Designing a minibinder against a bacterial Mrr domain protein

The target is a bacterial restriction endonuclease type IV Mrr domain-containing protein.

Target sequence: MGFEPPRLCVQVKSGNDPVDVKVLRELQGVMKNFGAESGLLVSWGGFKPTVISEGRRLFFEIRLWDSGNLIEAVLNHYDELPAELQAELPLKRVWALVLQE

Starting binder: MPLSRAEIERRARRALDEAIREGLIAGVSYLDVDDDTLTFVVTPRGAEGAVTPIATRGFLLLAALRRQ

Predicted structure:
């Protein structure tokens, strides 16, 4: 077999508190320990400003998703989700007429 | 009844196994569950093909824990 494809480290936090830089450094440590070239940190509570600044420096290896990013990704890729997840997140497209004067 | 850490690990493992069966990832190298955190290392089959479903499933599992 050829070379192994690159690994991805995903860390998901469901709490409402913004993530601080300690959490970002923990993710980097896991990436190093398990040979992951890319990381995704998902935090429902978002990120402190220092983490956002550090994330810009690390953009080519680590992405940061807050709740809005997660929701947007689900909406943009809904048809690509496994059927089990679609059943847990039933979405209905709704069209509303916008009245103009 | 609250979900135990072991039960959340089992459900996370099952979701990752399903992702392998559906061709989203080739394998799982690491999985860990903490109080409010799910961490895993996977080998994706495409550039970002598995990211959204895996992140969404992880969040739903953790959200279910918090509702207990």
């Amino acid at each position: 077999m050829g070379f192994e494809p690159p690994r991805l480290c995903v860390q998901v936090k469901s709490g409402n508190d913004p993530v601080d830089v300690k959490v970002l450094r923990e993710l980097q440590g896991v990436m190093k320990n398990f040979g992951a070239e890319s990381g995704l940190l998902v935090s429902w509570g978002g990120f402190k400003p220092t983490v956002i600044s550090e994330g810009r420096r690390l953009f080519f290896e680590i992405r940061l998703w807050d709740s809005g990013n997660l929701i947007e990704a689900v909406l943009n890729h809904y048809d690509e989700l496994p059927a089990e997840l679609q059943a847990e997140l039933p979405l209905k497209r709704v069209w509303a007429l916008v009245l103009q004067e | 009844m609250p979900l135990s850490r072991a039960e959340i690990e089992r459900r996370a493992r099952r979701a990752l196994d399903e992702a392998i069966r559906e061709g989203l990832i080739a394998g799982v190298s690491y999985l860990d569950v903490d109080d409010d955190t799910l961490t895993f290392v996977v080998t994706p089959r495409g550039a970002e093909g598995a990211v959204t479903p895996i992140a969404t499933r992880g969040f739903l599992l953790l959200a279910a824990l918090r509702r207990q």

Nothing here was measured: every structure and every outcome is a computed prediction.

The first trial made the changes L38R and F40H in the starting binder, which served as the template, the best design so far. The modelled interface deteriorated sharply. Both positions lay in the binder's second strand, with backbone hydrogen bonds to target V12 and V10, and the F40 ring also rested against V10. The variant could not be placed reliably on the target. Polar side chains may have been incompatible with this strand pairing.

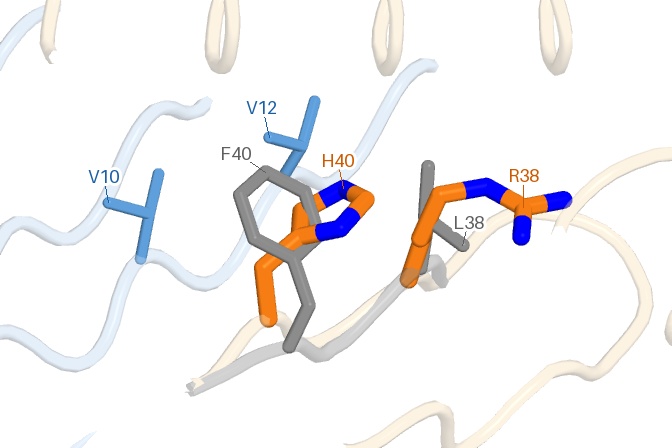
L38R and F40H near target V10 and V12, with old side chains in gray, new ones in orange and target residues in blue. In every panel, a dashed line is a polar contact in that particular model; the discussion ignores those that don't recur across predictions.

The second trial combined E18D and T39S, and it ranked level with the template, which stayed in place. In the binder's first helix, aspartate preserved the negative charge that sat close to target E84. In the strand, serine kept threonine's hydrogen bond to target Q11, as might be expected when both carry a hydroxyl.

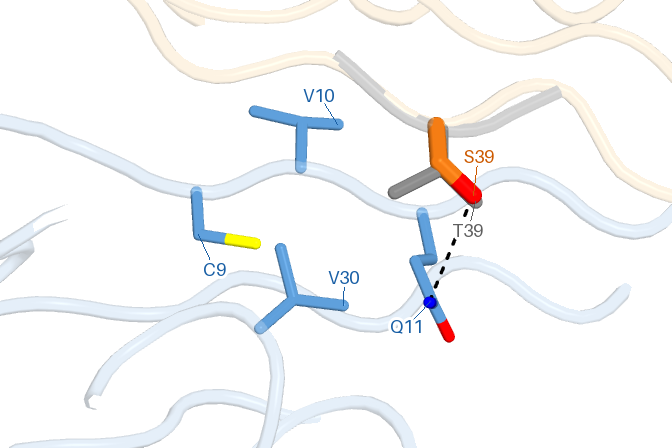
T39S beside target C9, V10, Q11 and V30.

E18T and F59Y came next, and the predicted effect was neutral. Threonine removed the like charge near target E84 and made no lasting contact itself. In the binder's second helix, tyrosine touched target S14, W44 and L70 just as phenylalanine had. Relieving the apparent repulsion brought no net benefit in this pairing, and neither change was kept.

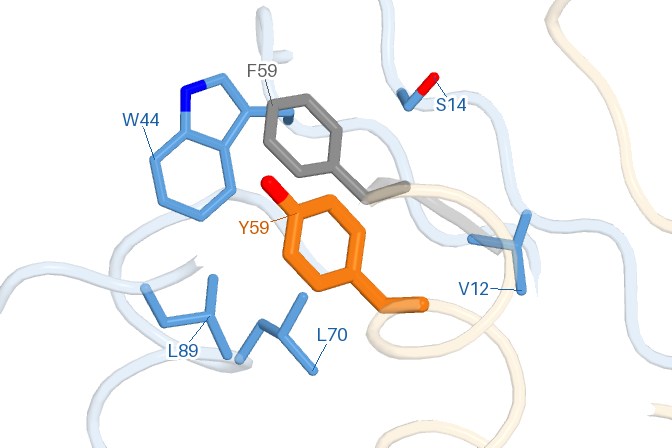
F59Y among target V12, S14, W44, L70 and L89.

With A55V and T56I, neighbors in the second helix, the modelled interface improved. Alanine had only grazed a hydrophobic patch, whereas valine settled against target V42 and W65. Isoleucine kept threonine's contact with target V74 and traded L85 for L81. Larger nonpolar side chains probably filled this surface better, though the credit cannot be divided between them. The gain came despite the loss of a salt bridge from binder D36 to target K13, and this variant became the template.

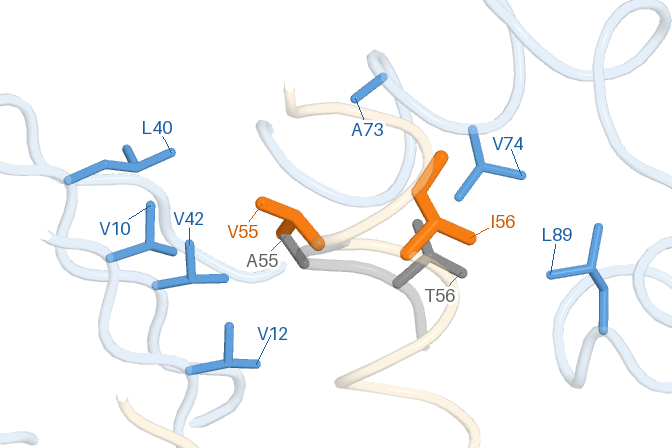
A55V and T56I facing target V10, V12, L40, V42, A73, V74 and L89.

The fifth trial paired F59Y with L60R and scored below the new template. Tyrosine stayed against target V12, W44 and L70 but lost S14. One step along the helix, leucine had touched target L85 and L89, and arginine gave up L89 while forming a salt bridge with E88. Some nonpolar contact had been exchanged for a charge pair, but whether that caused the decline was unclear.

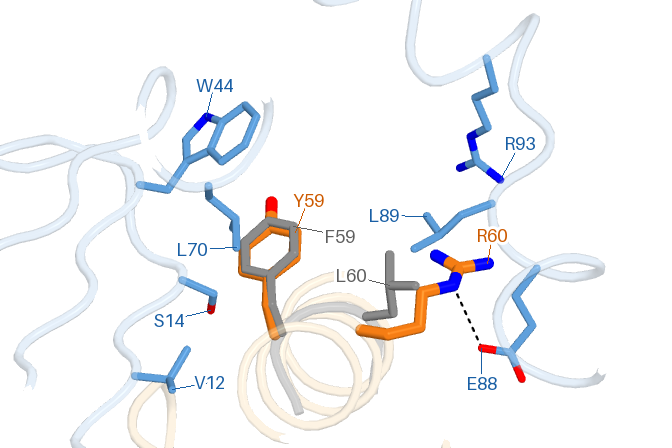
F59Y and L60R near target V12, S14, W44, L70, E88 and L89.

For Y30W and F40H, the predicted effect was negative. In the binder's first strand, tryptophan lay against target V30 and F34, as tyrosine had. Histidine at position 40 retained the backbone hydrogen bond to target V10 but lost the side-chain contact. That pointed to the smaller, more polar ring as the likelier problem, although tryptophan could have contributed.

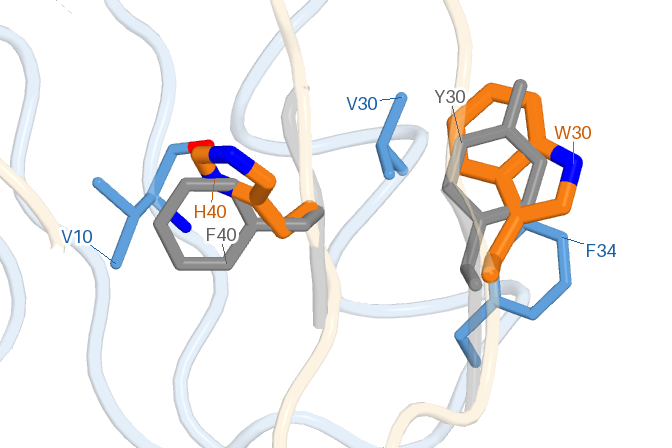
Y30W and F40H beside target V10, V30 and F34.

Trial seven, T39S with F40K, ranked far lower than the template. The model found no dependable arrangement for the complex, where T39 had previously hydrogen-bonded to target Q11 and F40 had covered V10. Since serine had been tolerated in the second trial, lysine was the stronger suspect. A charge would be costly to bury against valine.

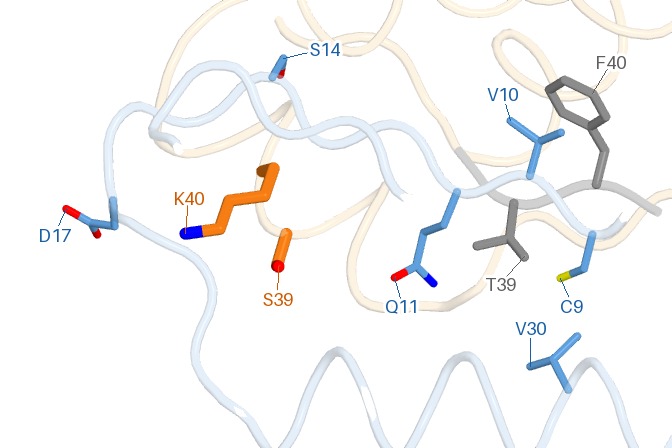
T39S and F40K laid onto the earlier design's pose, near target C9, V10, Q11 and V30.

When I56E and A63Y were introduced into the second helix, the modelled interface deteriorated. Glutamate left isoleucine's partners, target V74 and L81, and lay against H77 instead. Alanine 63 had hardly reached target S14, while tyrosine touched E88 and hydrogen-bonded to its backbone. That new bond apparently could not offset putting a charge at a hydrophobic site.

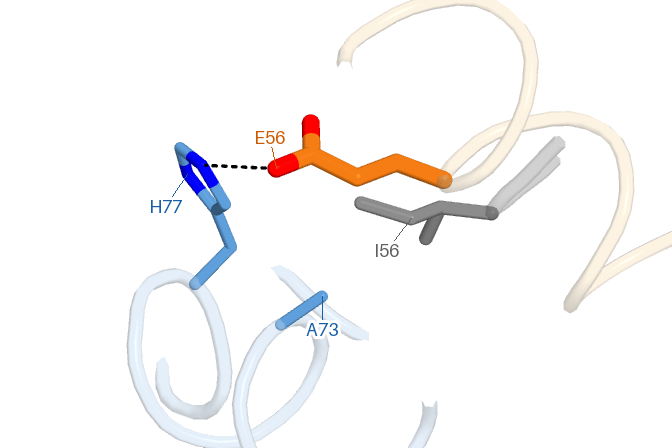
I56E near target A73 and H77, with the old binder laid onto the new pose.

The ninth trial, T37R with T52I, scored about even with the template and was not carried forward. In the second strand, arginine stayed against target Q11 and K13, replacing a hydrogen bond to K13 with a salt bridge to E26. In the helix, isoleucine kept target H77 and added W65, but binder V55 lost its own contact with W65. The gains and losses may simply have cancelled.

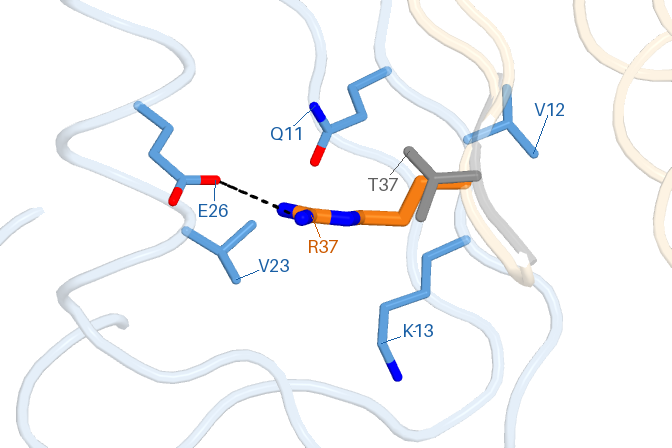
T37R among target Q11, V12, K13, V23 and E26.

I8V and F59Y made up the tenth trial, which ranked higher and became the template. Position 8, in the first helix, had no consistent target contact with either side chain. Tyrosine 59 kept target V12, W44 and L70 and lost S14. Elsewhere, binder V55 gained target V10 and L40, and the salt bridge from binder D36 to target K13 returned. The helix may have seated a little differently, but F59Y had already appeared in neutral and unfavorable pairs, so tyrosine alone could not be credited.

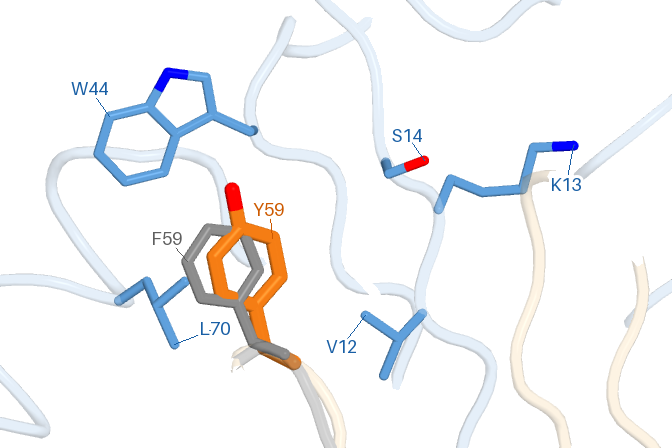
F59Y beside target V12, K13, S14, W44 and L70.

G49D and R57Y, both in the second helix, left the ranking essentially unchanged. Aspartate made fuller contact with target H77, which glycine had only brushed. Arginine 57 had touched target P82 and formed a salt bridge with E84, and tyrosine swapped both for L85. The salt bridge seemed replaceable, and the template stood.

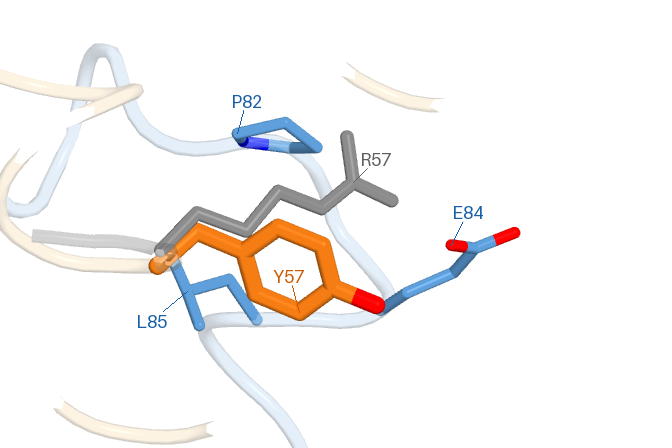
R57Y near target P82, E84 and L85.

The twelfth trial brought R57F and Y59I, and its predicted effect was negative. Phenylalanine also exchanged target P82 and E84 for L85. Isoleucine 59 kept target V12 and L70 and picked up S14, but no longer reached W44. Binder V55 moved from target V10 and L40 to V42. Poorer seating of the helix was possible, though the contacts did not single out either change.

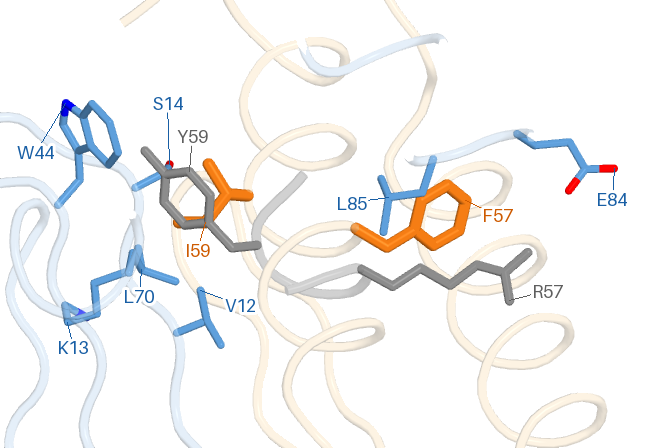
R57F and Y59I near target V12, S14, W44, L70, E84 and L85.

Combining G49D with L60R produced a design that scored alongside the template without replacing it. Aspartate again met target H77. This time arginine preserved leucine's contacts with target L85 and L89, presumably through its long carbon chain, and added the salt bridge to E88. The extra charge pair brought no evident advantage.

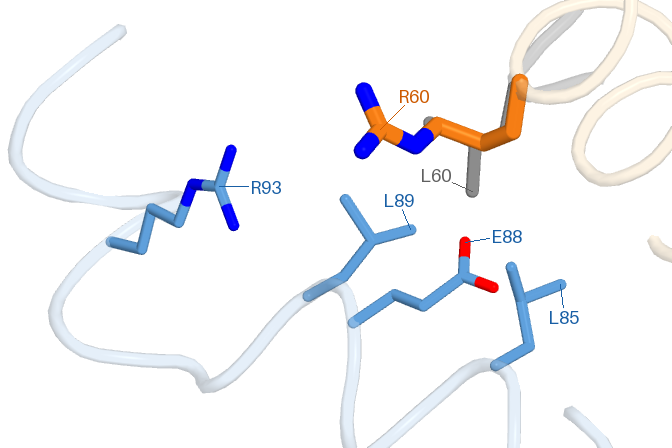
L60R among target L85, E88, L89 and R93.

With R57Y and L60R together, the modelled interface held steady, and so did the template. Tyrosine went from target P82 and E84 to L85, while arginine kept L85, lost L89 and paired with E88. In effect, a salt bridge moved along the helix, suggesting that this region accepted several arrangements about equally.

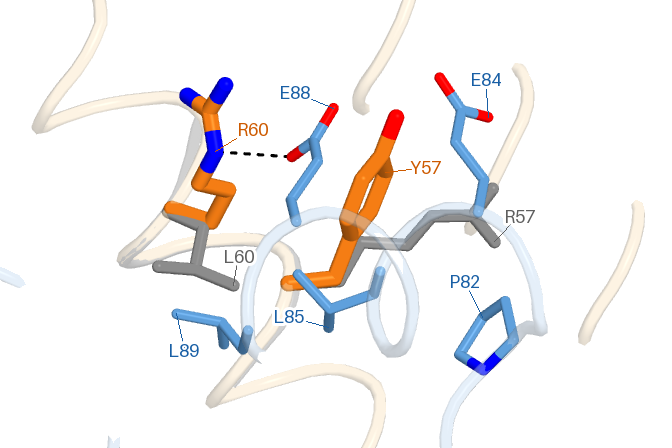
R57Y and L60R facing target P82, E84, L85, E88 and L89.

Trial fifteen, I56K with L60V, ranked lower. Valine retained leucine's partners, target L85 and L89, but lysine abandoned target A73, V74 and L81 for H77. The binder shifted on the target, and its R11 and R14 formed salt bridges with target E88 and E84. Both charges had now left the same hydrophobic patch, suggesting that position 56 needed a nonpolar side chain.

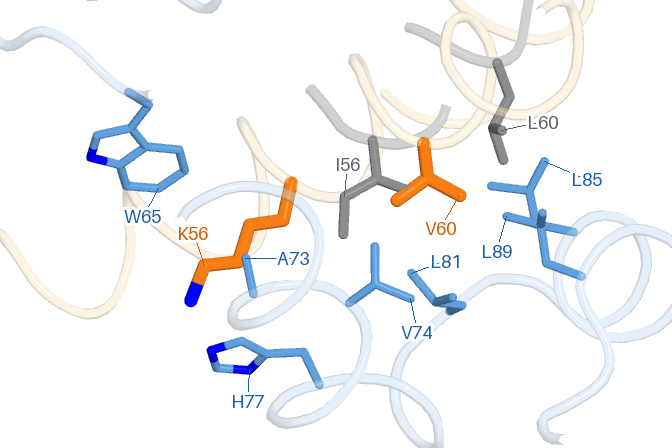
I56K and L60V near target W65, A73, V74, H77, L81, L85 and L89.

The predicted effect of A47G with L60R was negligible, and neither was adopted. Position 47, in the loop before the second helix, stayed clear of the target. Arginine 60 paired with target E88 and lost both L85 and L89. That this cost so little weakened the idea that losing L89 alone explained the fifth trial.

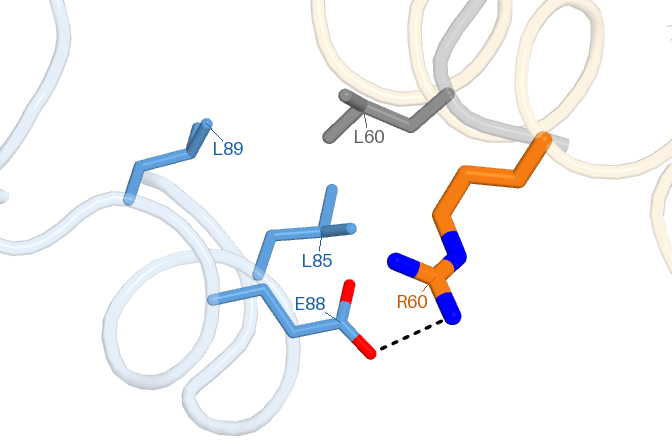
L60R beside target L85, E88 and L89.

P44M and Y59V scored on a par with the template, which was retained. At the end of the second strand, proline had touched target R7 and L8. Methionine kept L8 and made a backbone hydrogen bond to P6, plausibly using the amide hydrogen that proline lacks. Valine 59 held on to target L70 but lost V12 and W44. Either the new bond compensated, or the aromatic ring mattered less than its contacts implied.

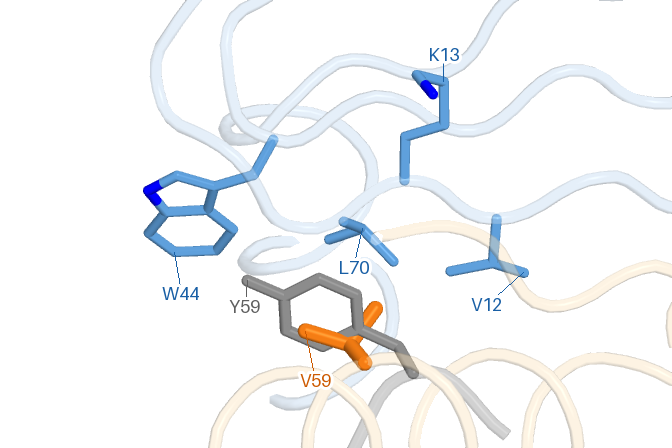
Y59V near target V12, K13, W44 and L70.

Y30F with P44D also ranked about the same, leaving the template in place. Phenylalanine kept target F34 but lost V30. Aspartate gave up proline's contacts with target R7 and L8 and formed the backbone hydrogen bond to P6. Very different side chains had thus allowed the same small extension of the strand pairing, without an overall gain in either pair.

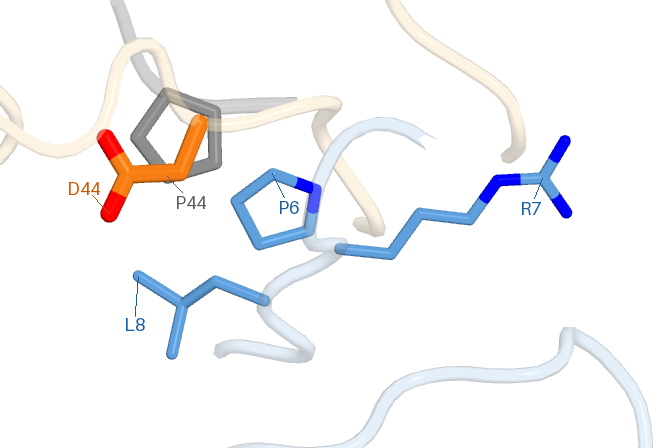
P44D beside target P6, R7 and L8.

The best design came from the tenth trial. It carried I8V, A55V, T56I and F59Y, ranked far higher than the starting binder, and had a confidently predicted interface.

Final binder: MPLSRAEVERRARRALDEAIREGLIAGVSYLDVDDDTLTFVVTPRGAEGAVTPIVIRGYLLLAALRRQ

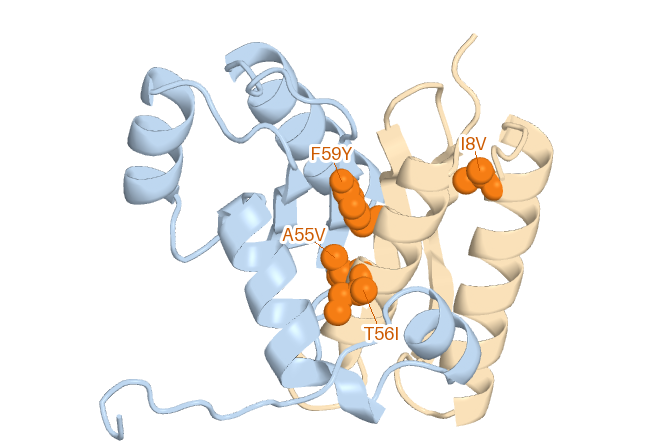
The final complex, with the target in pale blue, the binder in pale orange and side chains that differ from the start as orange spheres.

The predictions favored a binder that laid a strand along the target's own and set a hydrophobic helix beside it. Binder L38, F40 and V42 made backbone hydrogen bonds to target V12, V10 and L8, supported by polar contacts from binder D36, T37 and T39 to target K13 and Q11. Position 40 was best left as phenylalanine, since every variant with histidine or lysine there fared worse. Position 39 accepted either small hydroxyl side chain, and tyrosine or phenylalanine at position 30 covered target F34.

On the helix, the model preferred branched nonpolar residues, with V55 against target V10, L40 and W65, and I56 against target A73, V74 and L81. Tyrosine 59 sat against target V12, W44 and L70 in the best design, although an aromatic ring was not shown to be essential. Binder positions 44, 49, 57 and 60 were more forgiving, but new salt bridges never gave a predicted improvement in the variants that placed arginine at 37 or 60. Above all, the predictions favored keeping polar replacements out of position 40 and charge of either sign out of position 56.